A phenylalanine sits on a loop of a DUF3168 domain-containing protein from Sphingomonas, with a pair of aspartates further along the loop and a set of strands alongside. This surface is the target of an 86-residue helical minibinder.

The target sequence is: MTSATAACEIMAYEQLDAGIAGASVFQDVPDDAPLPLIIIGDMESTPFASTDDPDRRITLTLVVVTEGDERAPCCDLQDQIETILAGQSFLVDGWNLHVSLESSDAALSDDGSGYVGTTILTILAFRED

The starting binder is: SKEEKKEYKKEEIKLQIYLDYLLKYSDDEEEKKIAKEIKKAANKGVEVTLEEIKELMEELEDFLEEFKEEYPEEWKEIEEKLKELQ

Folding the sequences together gives this model.
Amino acid sequence: MTSATAACEIMAYEQLDAGIAGASVFQDVPDDAPLPLIIIGDMESTPFASTDDPDRRITLTLVVVTEGDERAPCCDLQDQIETILAGQSFLVDGWNLHVSLESSDAALSDDGSGYVGTTILTILAFRED
Amino acid sequence: SKEEKKEYKKEEIKLQIYLDYLLKYSDDEEEKKIAKEIKKAANKGVEVTLEEIKELMEELEDFLEEFKEEYPEEWKEIEEKLKELQ
Repeated sequence: MTSATAACEIMAYEQLDAGIAGASVFQDVPDDAPLPLIIIGDMESTPFASTDDPDRRITLTLVVVTEGDERAPCCDLQDQIETILAGQSFLVDGWNLHVSLESSDAALSDDGSGYVGTTILTILAFRED
Repeated sequence: SKEEKKEYKKEEIKLQIYLDYLLKYSDDEEEKKIAKEIKKAANKGVEVTLEEIKELMEELEDFLEEFKEEYPEEWKEIEEKLKELQ
């Protein structure tokens, strides 16, 4: 039985790999990965209603990394992520996943060579009946 | 009760869909600020009751009526997603 967290990771990778234009999508980033890229990052899972409820509320962090001195390429990729995922529902390995946007920001990278975008999604993961 | 849990889940998904569309398309910064606050309140998880979800939904009613008039195609998308919840 796939966990809610594993189902969310599968959903995010499959949807973004198929839908994103102009960036590579990674769960584990190779050493020489090309930019721009999108990282499927940390997930936090909490019970939806009670400890006996198998349903979960999951927070998924997606990280966008771009090069250059402009913010727009990073924001454009974040807009694509939101179009593909936010407000959408998916069925993966027996889980109904309902995705919403929690927050999105973009900031200059630590060395100033590009931008790092952080998109946080809330996913309501309900077991299929 | 099981029936209340099912209703809560559907109402929360509905609320999140509305909030996502308002945040994406509204050009009114005060509406976006209120929508963000409502989203934070809804995402508190087990501390949020069905009654509180319905109260949050009521706070959006005027915004949604304006949204429907201004963005009719996007409103159709919302209606299709809500039908799938049934």

All the structures and binding effects described here are computed, and none has been measured. The binder starts with helix 1 lying across the site, from that phenylalanine, target F48, to target S100, while helix 2, a loop and helix 4 add further contacts. Each trial makes one substitution in the best binder so far, called the baseline.

Binder V46 sits in a loop and rests against target A49. Does the V46->P variant hold on to the target more tightly? Seemingly not; its predicted grip stays similar, and valine remains. Proline touches the same alanine, and a new contact between binder N43 and target T122 brings no evident benefit.

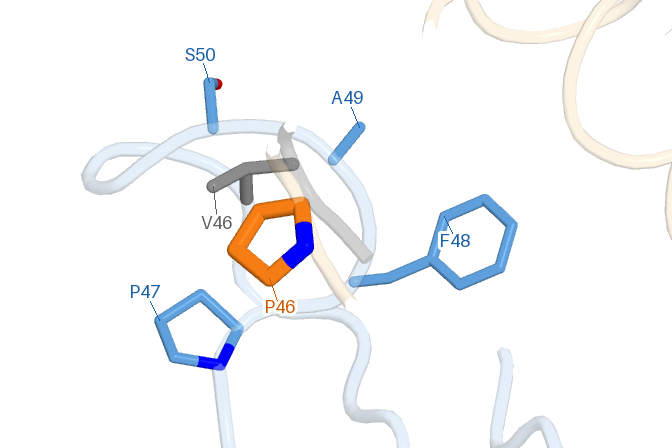
V46->P, with the old side chain in gray, the new one in orange and target P47, F48, A49 and S50 in blue. Each close-up shows one of several predicted models, with close polar atoms joined by dashes; some don't hold up in repeat predictions, and the text doesn't count them.

On helix 1, binder E12 lies against target F48 and L124 and forms a salt bridge with target R57. Does E12->M enhance binding? Yes, it is predicted to, and this becomes the baseline. Methionine gives up the salt bridge but keeps both hydrophobic contacts. Nearby, binder Q16 reaches target L124 and moves its hydrogen bond from target S100 to the H98 backbone, while binder D20 trades the target's G87 backbone for S100. A nonpolar side chain probably suits this greasy patch better than a carboxylate, which is costly to pull out of water.

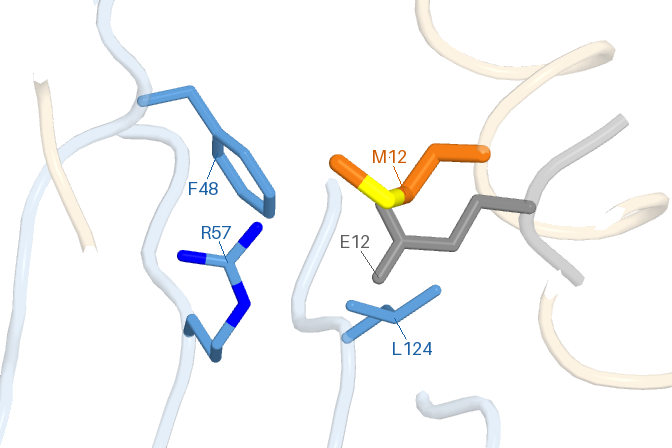
E12->M beside target F48, R57 and L124.

Binder K5, early in helix 1, pairs its charge with target D53. How is the thermodynamic favourability of binding affected by K5->R? In the model it is essentially unaffected, so lysine stays. Arginine bridges to both D53 and D55 of the target, but binder K9 loses its own bridge to D55, so the gain and loss may cancel.

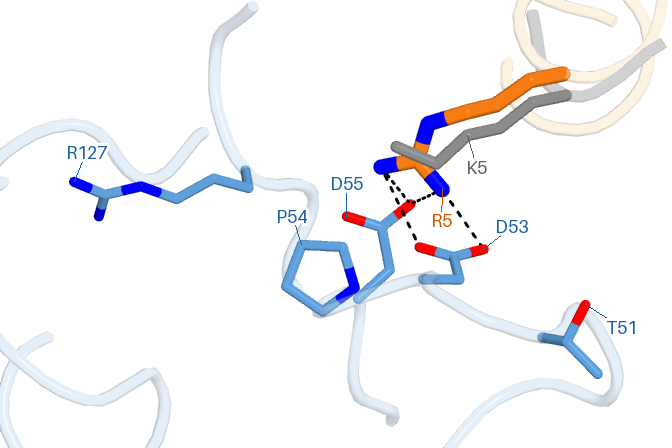
K5->R with target T51, D53, P54, D55 and R127.

Binder M12 nestles against target F48 and L124. True or false: M12->V makes this a weaker binder. False; predicted binding barely shifts, and the baseline keeps methionine. Valine touches F48 but no longer reaches L124. This suggests that the earlier gain owes more to replacing glutamate with something nonpolar than to methionine's length.

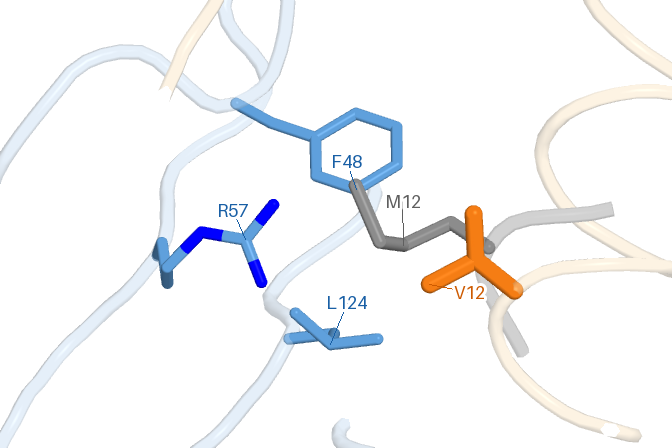
M12->V beside target F48, R57 and L124.

In helix 2, binder A42 hydrogen-bonds to target R57 through its backbone. Does the A42->E variant hold on more tightly? Seemingly not; the modelled grip is much the same, and alanine stays. Glutamate keeps the backbone bond but forms no salt bridge with R57, a reminder that neighbouring opposite charges need not pair. Binder N43 leaves target R57 for T122, and binder V46 loses its packing against the target.

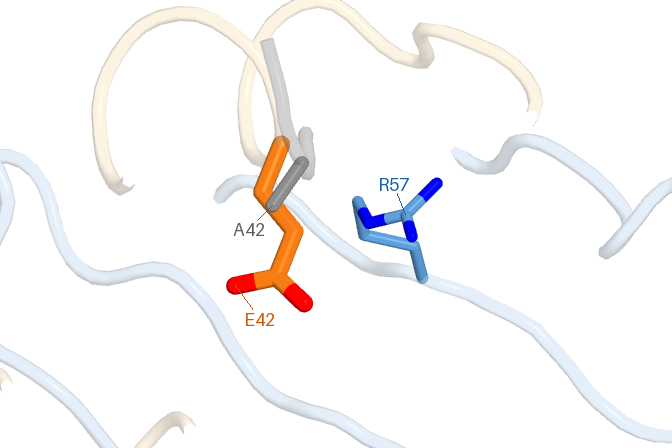
A42->E next to target R57.

Does A42->T, replacing the same alanine with its backbone bond to target R57, enhance binding? No, computed binding is about the same, and the substitution is dropped. Threonine only grazes R57, and binder N43 and V46 lose some packing. The backbone bond apparently contributes little.

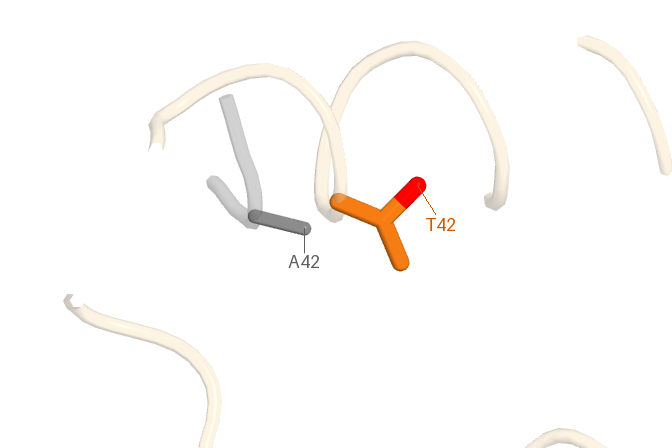
A42->T, with no target residue near enough to be drawn.

Binder K9, on helix 1, forms a salt bridge with target D55 and leans on target F126. What does K9->M do to the thermodynamic favourability of binding? It goes down sharply in the prediction, so lysine is retained. Methionine preserves the F126 contact but cannot pair with aspartate, and binder V46 also loses its packing. The missing charge is the likely cause, and a new contact between binder I17 and target H98 does not make up for it.

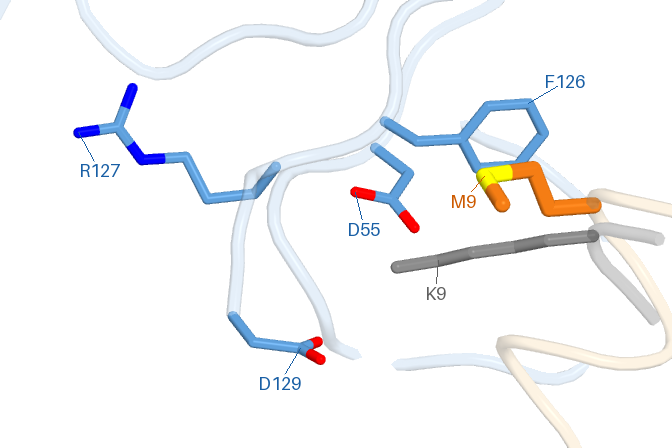
K9->M among target D55, F126, R127 and D129.

In the current baseline, binder V46 meets target P47 and A49 through both packing and backbone hydrogen bonds. True or false: V46->P, now alongside M12, weakens binding. False, the design is predicted to bind more strongly and becomes the baseline. Proline settles against target A49 and S50, while binder D20 gains a hydrogen bond to the target's G87 backbone and binder K81 gains one to target Q88. Proline's ring may hold the loop in a shape that suits this version of the interface, though the contacts do not clearly explain why it makes no difference in the starting design.

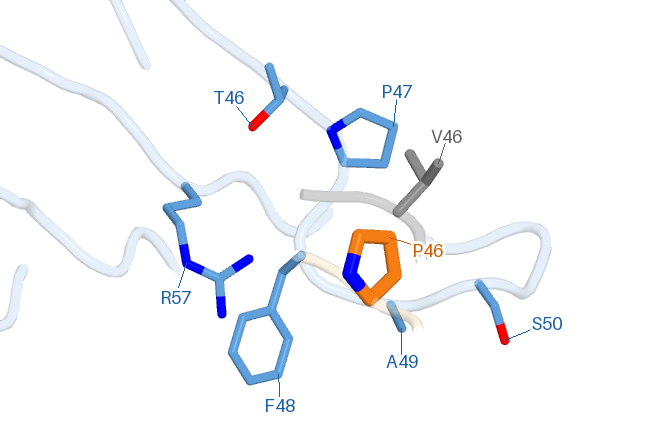
V46->P with target T46, P47, F48, A49, S50 and R57.

Binder D27 lies in a loop and has no lasting contact with the target. Does the D27->E variant grip more tightly? Seemingly not; its predicted hold stays similar, and aspartate remains. Glutamate finds no partner either, so the same charge on a longer side chain presumably changes little.

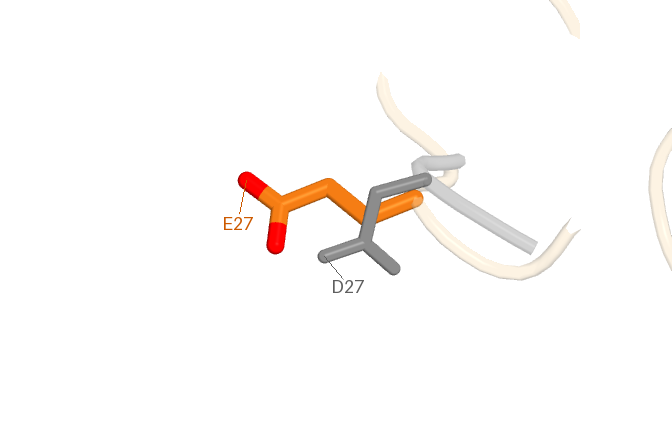
D27->E, with no target residue close enough to show.

Binder K9 now touches target F48 and F126 while bridging to D55. Does K9->R enhance binding? No, modelled binding is practically unaltered, and the baseline stands. Arginine keeps the salt bridge and the F126 contact, and adds a hydrogen bond to the backbone of target R127. However, the bonds recently gained by binder D20 and K81 disappear, which may offset this and other new contacts.

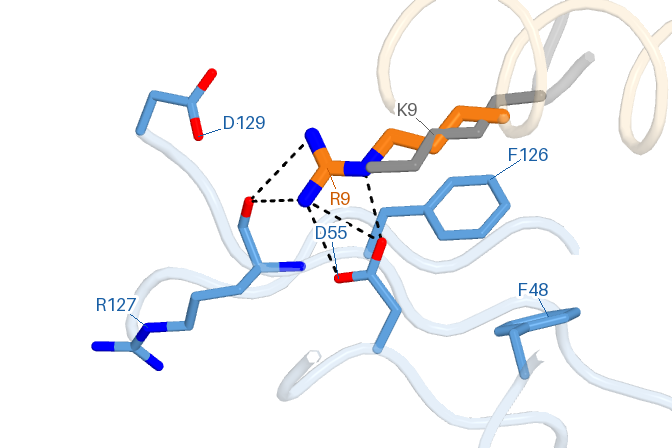
K9->R among target F48, D55, F126, R127 and D129.

From helix 2, binder K39 hydrogen-bonds to target S100 and the backbone of L101. How does K39->R affect the thermodynamic favourability of binding? It is predicted to go down, so lysine stays. Arginine keeps the L101 bond but loses S100, and binder Q16 slips off target L124. Lysine's compact amino group probably fits between these partners better than a broad, flat guanidinium.

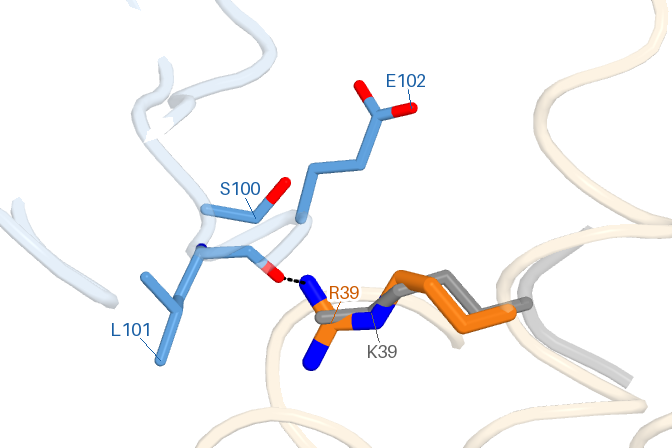
K39->R beside target S100, L101 and E102.

Binder Y8, on helix 1, rests against target F48. True or false: Y8->K makes this a weaker binder. False, it becomes a stronger one in the model, and lysine joins the baseline. It too lies against F48, so the contacts do not explain the gain. One possibility is that its hydrocarbon stem covers the ring adequately while its charge suits the acidic target loop.

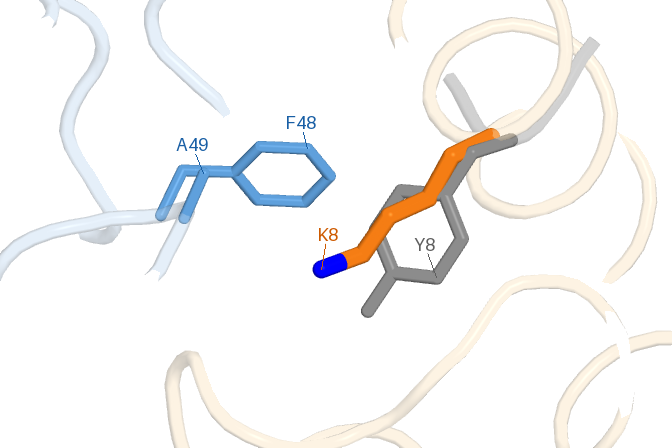
Y8->K next to target F48 and A49.

Binder P46 touches target A49 and makes a backbone hydrogen bond to target S50. Does the P46->I variant hold on more tightly? Seemingly not; its computed grip loosens, and proline is kept. Isoleucine spreads across target P47, F48 and A49 but lacks the S50 bond. Loop shape may matter more here than added hydrophobic contact.

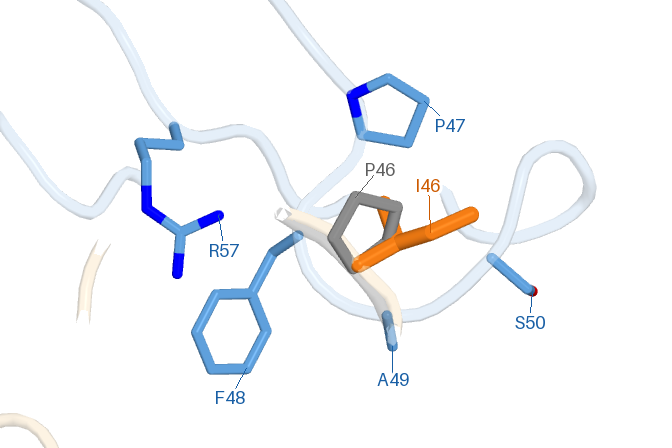
P46->I with target P47, F48, A49, S50 and R57.

Binder K9 still lies along target F48 and F126, with its tip paired to D55. Does K9->A enhance binding? No, it greatly reduces predicted binding and is discarded. Alanine makes no stable contact, the binder shifts on the target, and binder D20 and K39 both lose their bonds to target S100. A long, positive side chain here seems to help position the whole binder.

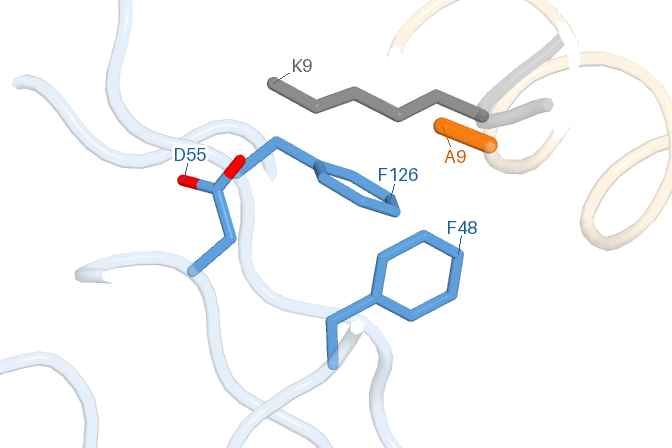
K9->A beside target F48, D55 and F126.

Binder K39 donates hydrogen bonds to target S100 and the L101 backbone. Does binding become more or less thermodynamically favourable with K39->L? Less, according to the model, and the baseline is unchanged. Leucine's side chain cannot make either bond and merely brushes target S100, L101 and E102. Taken with the arginine result, this suggests a need for a hydrogen-bond donor of a particular shape.

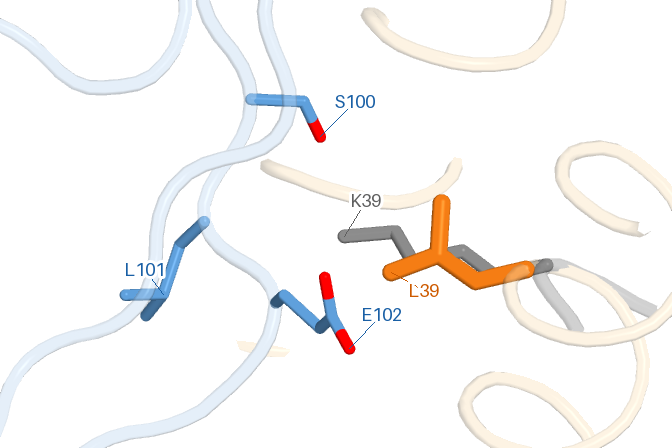
K39->L beside target S100, L101 and E102.

With lysine now at binder position 8, K9 retains its contacts with target F48, F126 and D55. True or false: K9->R weakens binding in this setting. False, predicted binding strengthens, and arginine is carried forward. As before, it pairs with D55, lies on F126 and bonds to the target's R127 backbone. Binder K81 again loses its bond to target Q88, but this time binder D20 gives up nothing and binder P46 gains contact with target P47. Those differences may let the extra backbone bond pay off.

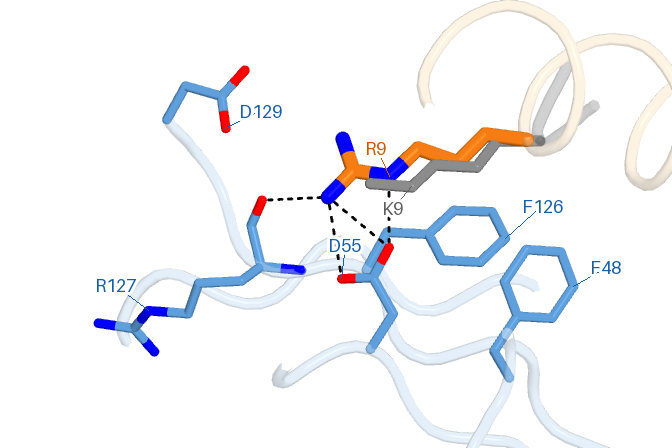
K9->R with target F48, D55, F126, R127 and D129.

Further along helix 1, binder D20 accepts a hydrogen bond from target S100. Does the D20->N variant hold on more tightly? Seemingly not; its predicted grip loosens a great deal, so aspartate stays. Although similar in size, asparagine makes only glancing contact, and binder K39 also loses its bond to S100. The charged carboxylate probably organises a small network involving that serine and lysine, which a neutral amide cannot sustain.

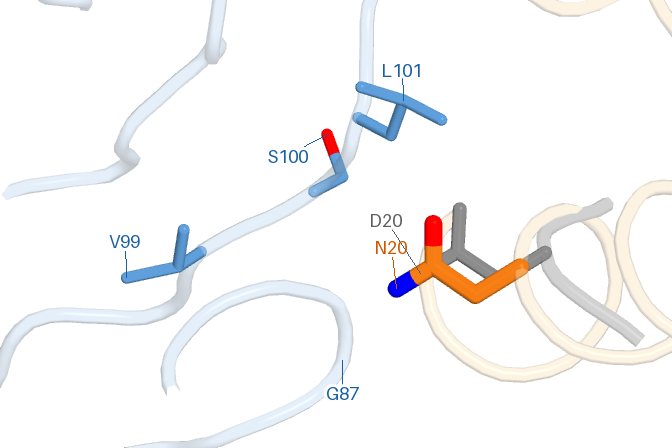
D20->N near target G87, V99, S100 and L101.

Binder I13, on helix 1, sits against the rings of target H98 and F126. Does I13->K enhance binding? No, computed binding falls steeply, and isoleucine remains. Lysine keeps the F126 contact and finds a salt bridge with target D129, but leaves H98. The binder shifts, separating its K5 from target D53 and its Q16 from target S100. The new charge pair apparently cannot replace a snug hydrophobic fit.

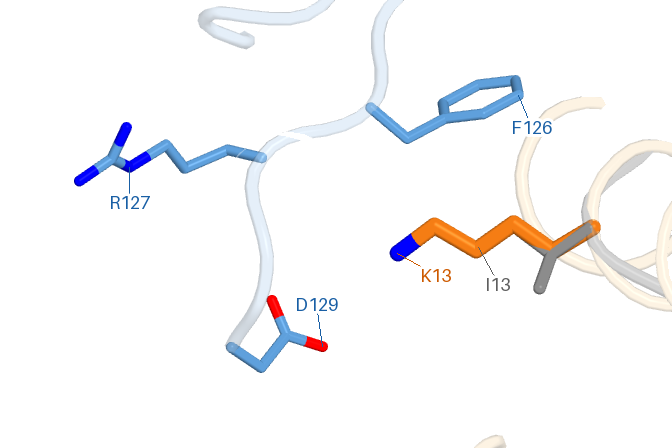
I13->K, with the old binder laid onto the new pose, near target F126, R127 and D129.

The best design overall carries Y8->K, K9->R, E12->M and V46->P. It is predicted to bind far better than the starting binder, with a confidently modelled interface.

Its sequence is: SKEEKKEKRKEMIKLQIYLDYLLKYSDDEEEKKIAKEIKKAANKGPEVTLEEIKELMEELEDFLEEFKEEYPEEWKEIEEKLKELQ

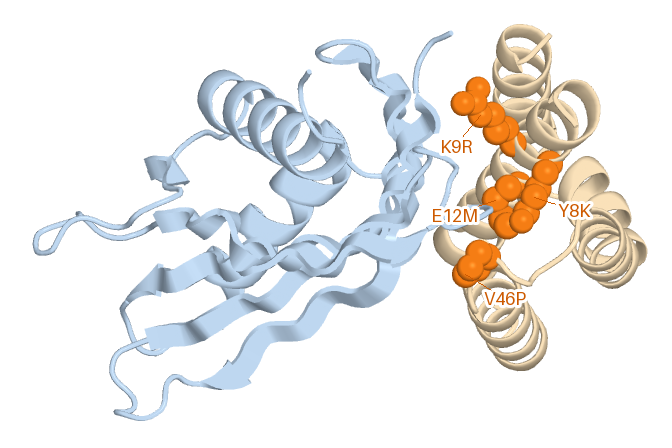
The whole final complex, with the target in pale blue, the binder in pale orange and the side chains that differ from the start as orange spheres.

Against this target, the predictions favour a first helix that runs from positive to hydrophobic to negative. At the positive end, binder K5 pairs with target D53, and K8 lies on target F48 and bonds to its backbone. Binder position 9 needs a long cation that reaches target D55 while covering F126, with arginine matching or beating lysine depending on the rest of the design. In the middle, the models favour methionine or valine at position 12 against target F48, and isoleucine at 13 against target H98 and F126. Beyond these, binder D20 shares target S100 with K39 from helix 2. In the loop, proline at binder position 46 is favoured once M12 is present.

Binder positions 27 and 42 appear indifferent to the substitutions tried. The changes to avoid, by these predictions, are removing the charge at 9 or 20, putting lysine at 13, keeping glutamate at 12, exchanging K39 for arginine or leucine, and trading the loop proline for isoleucine.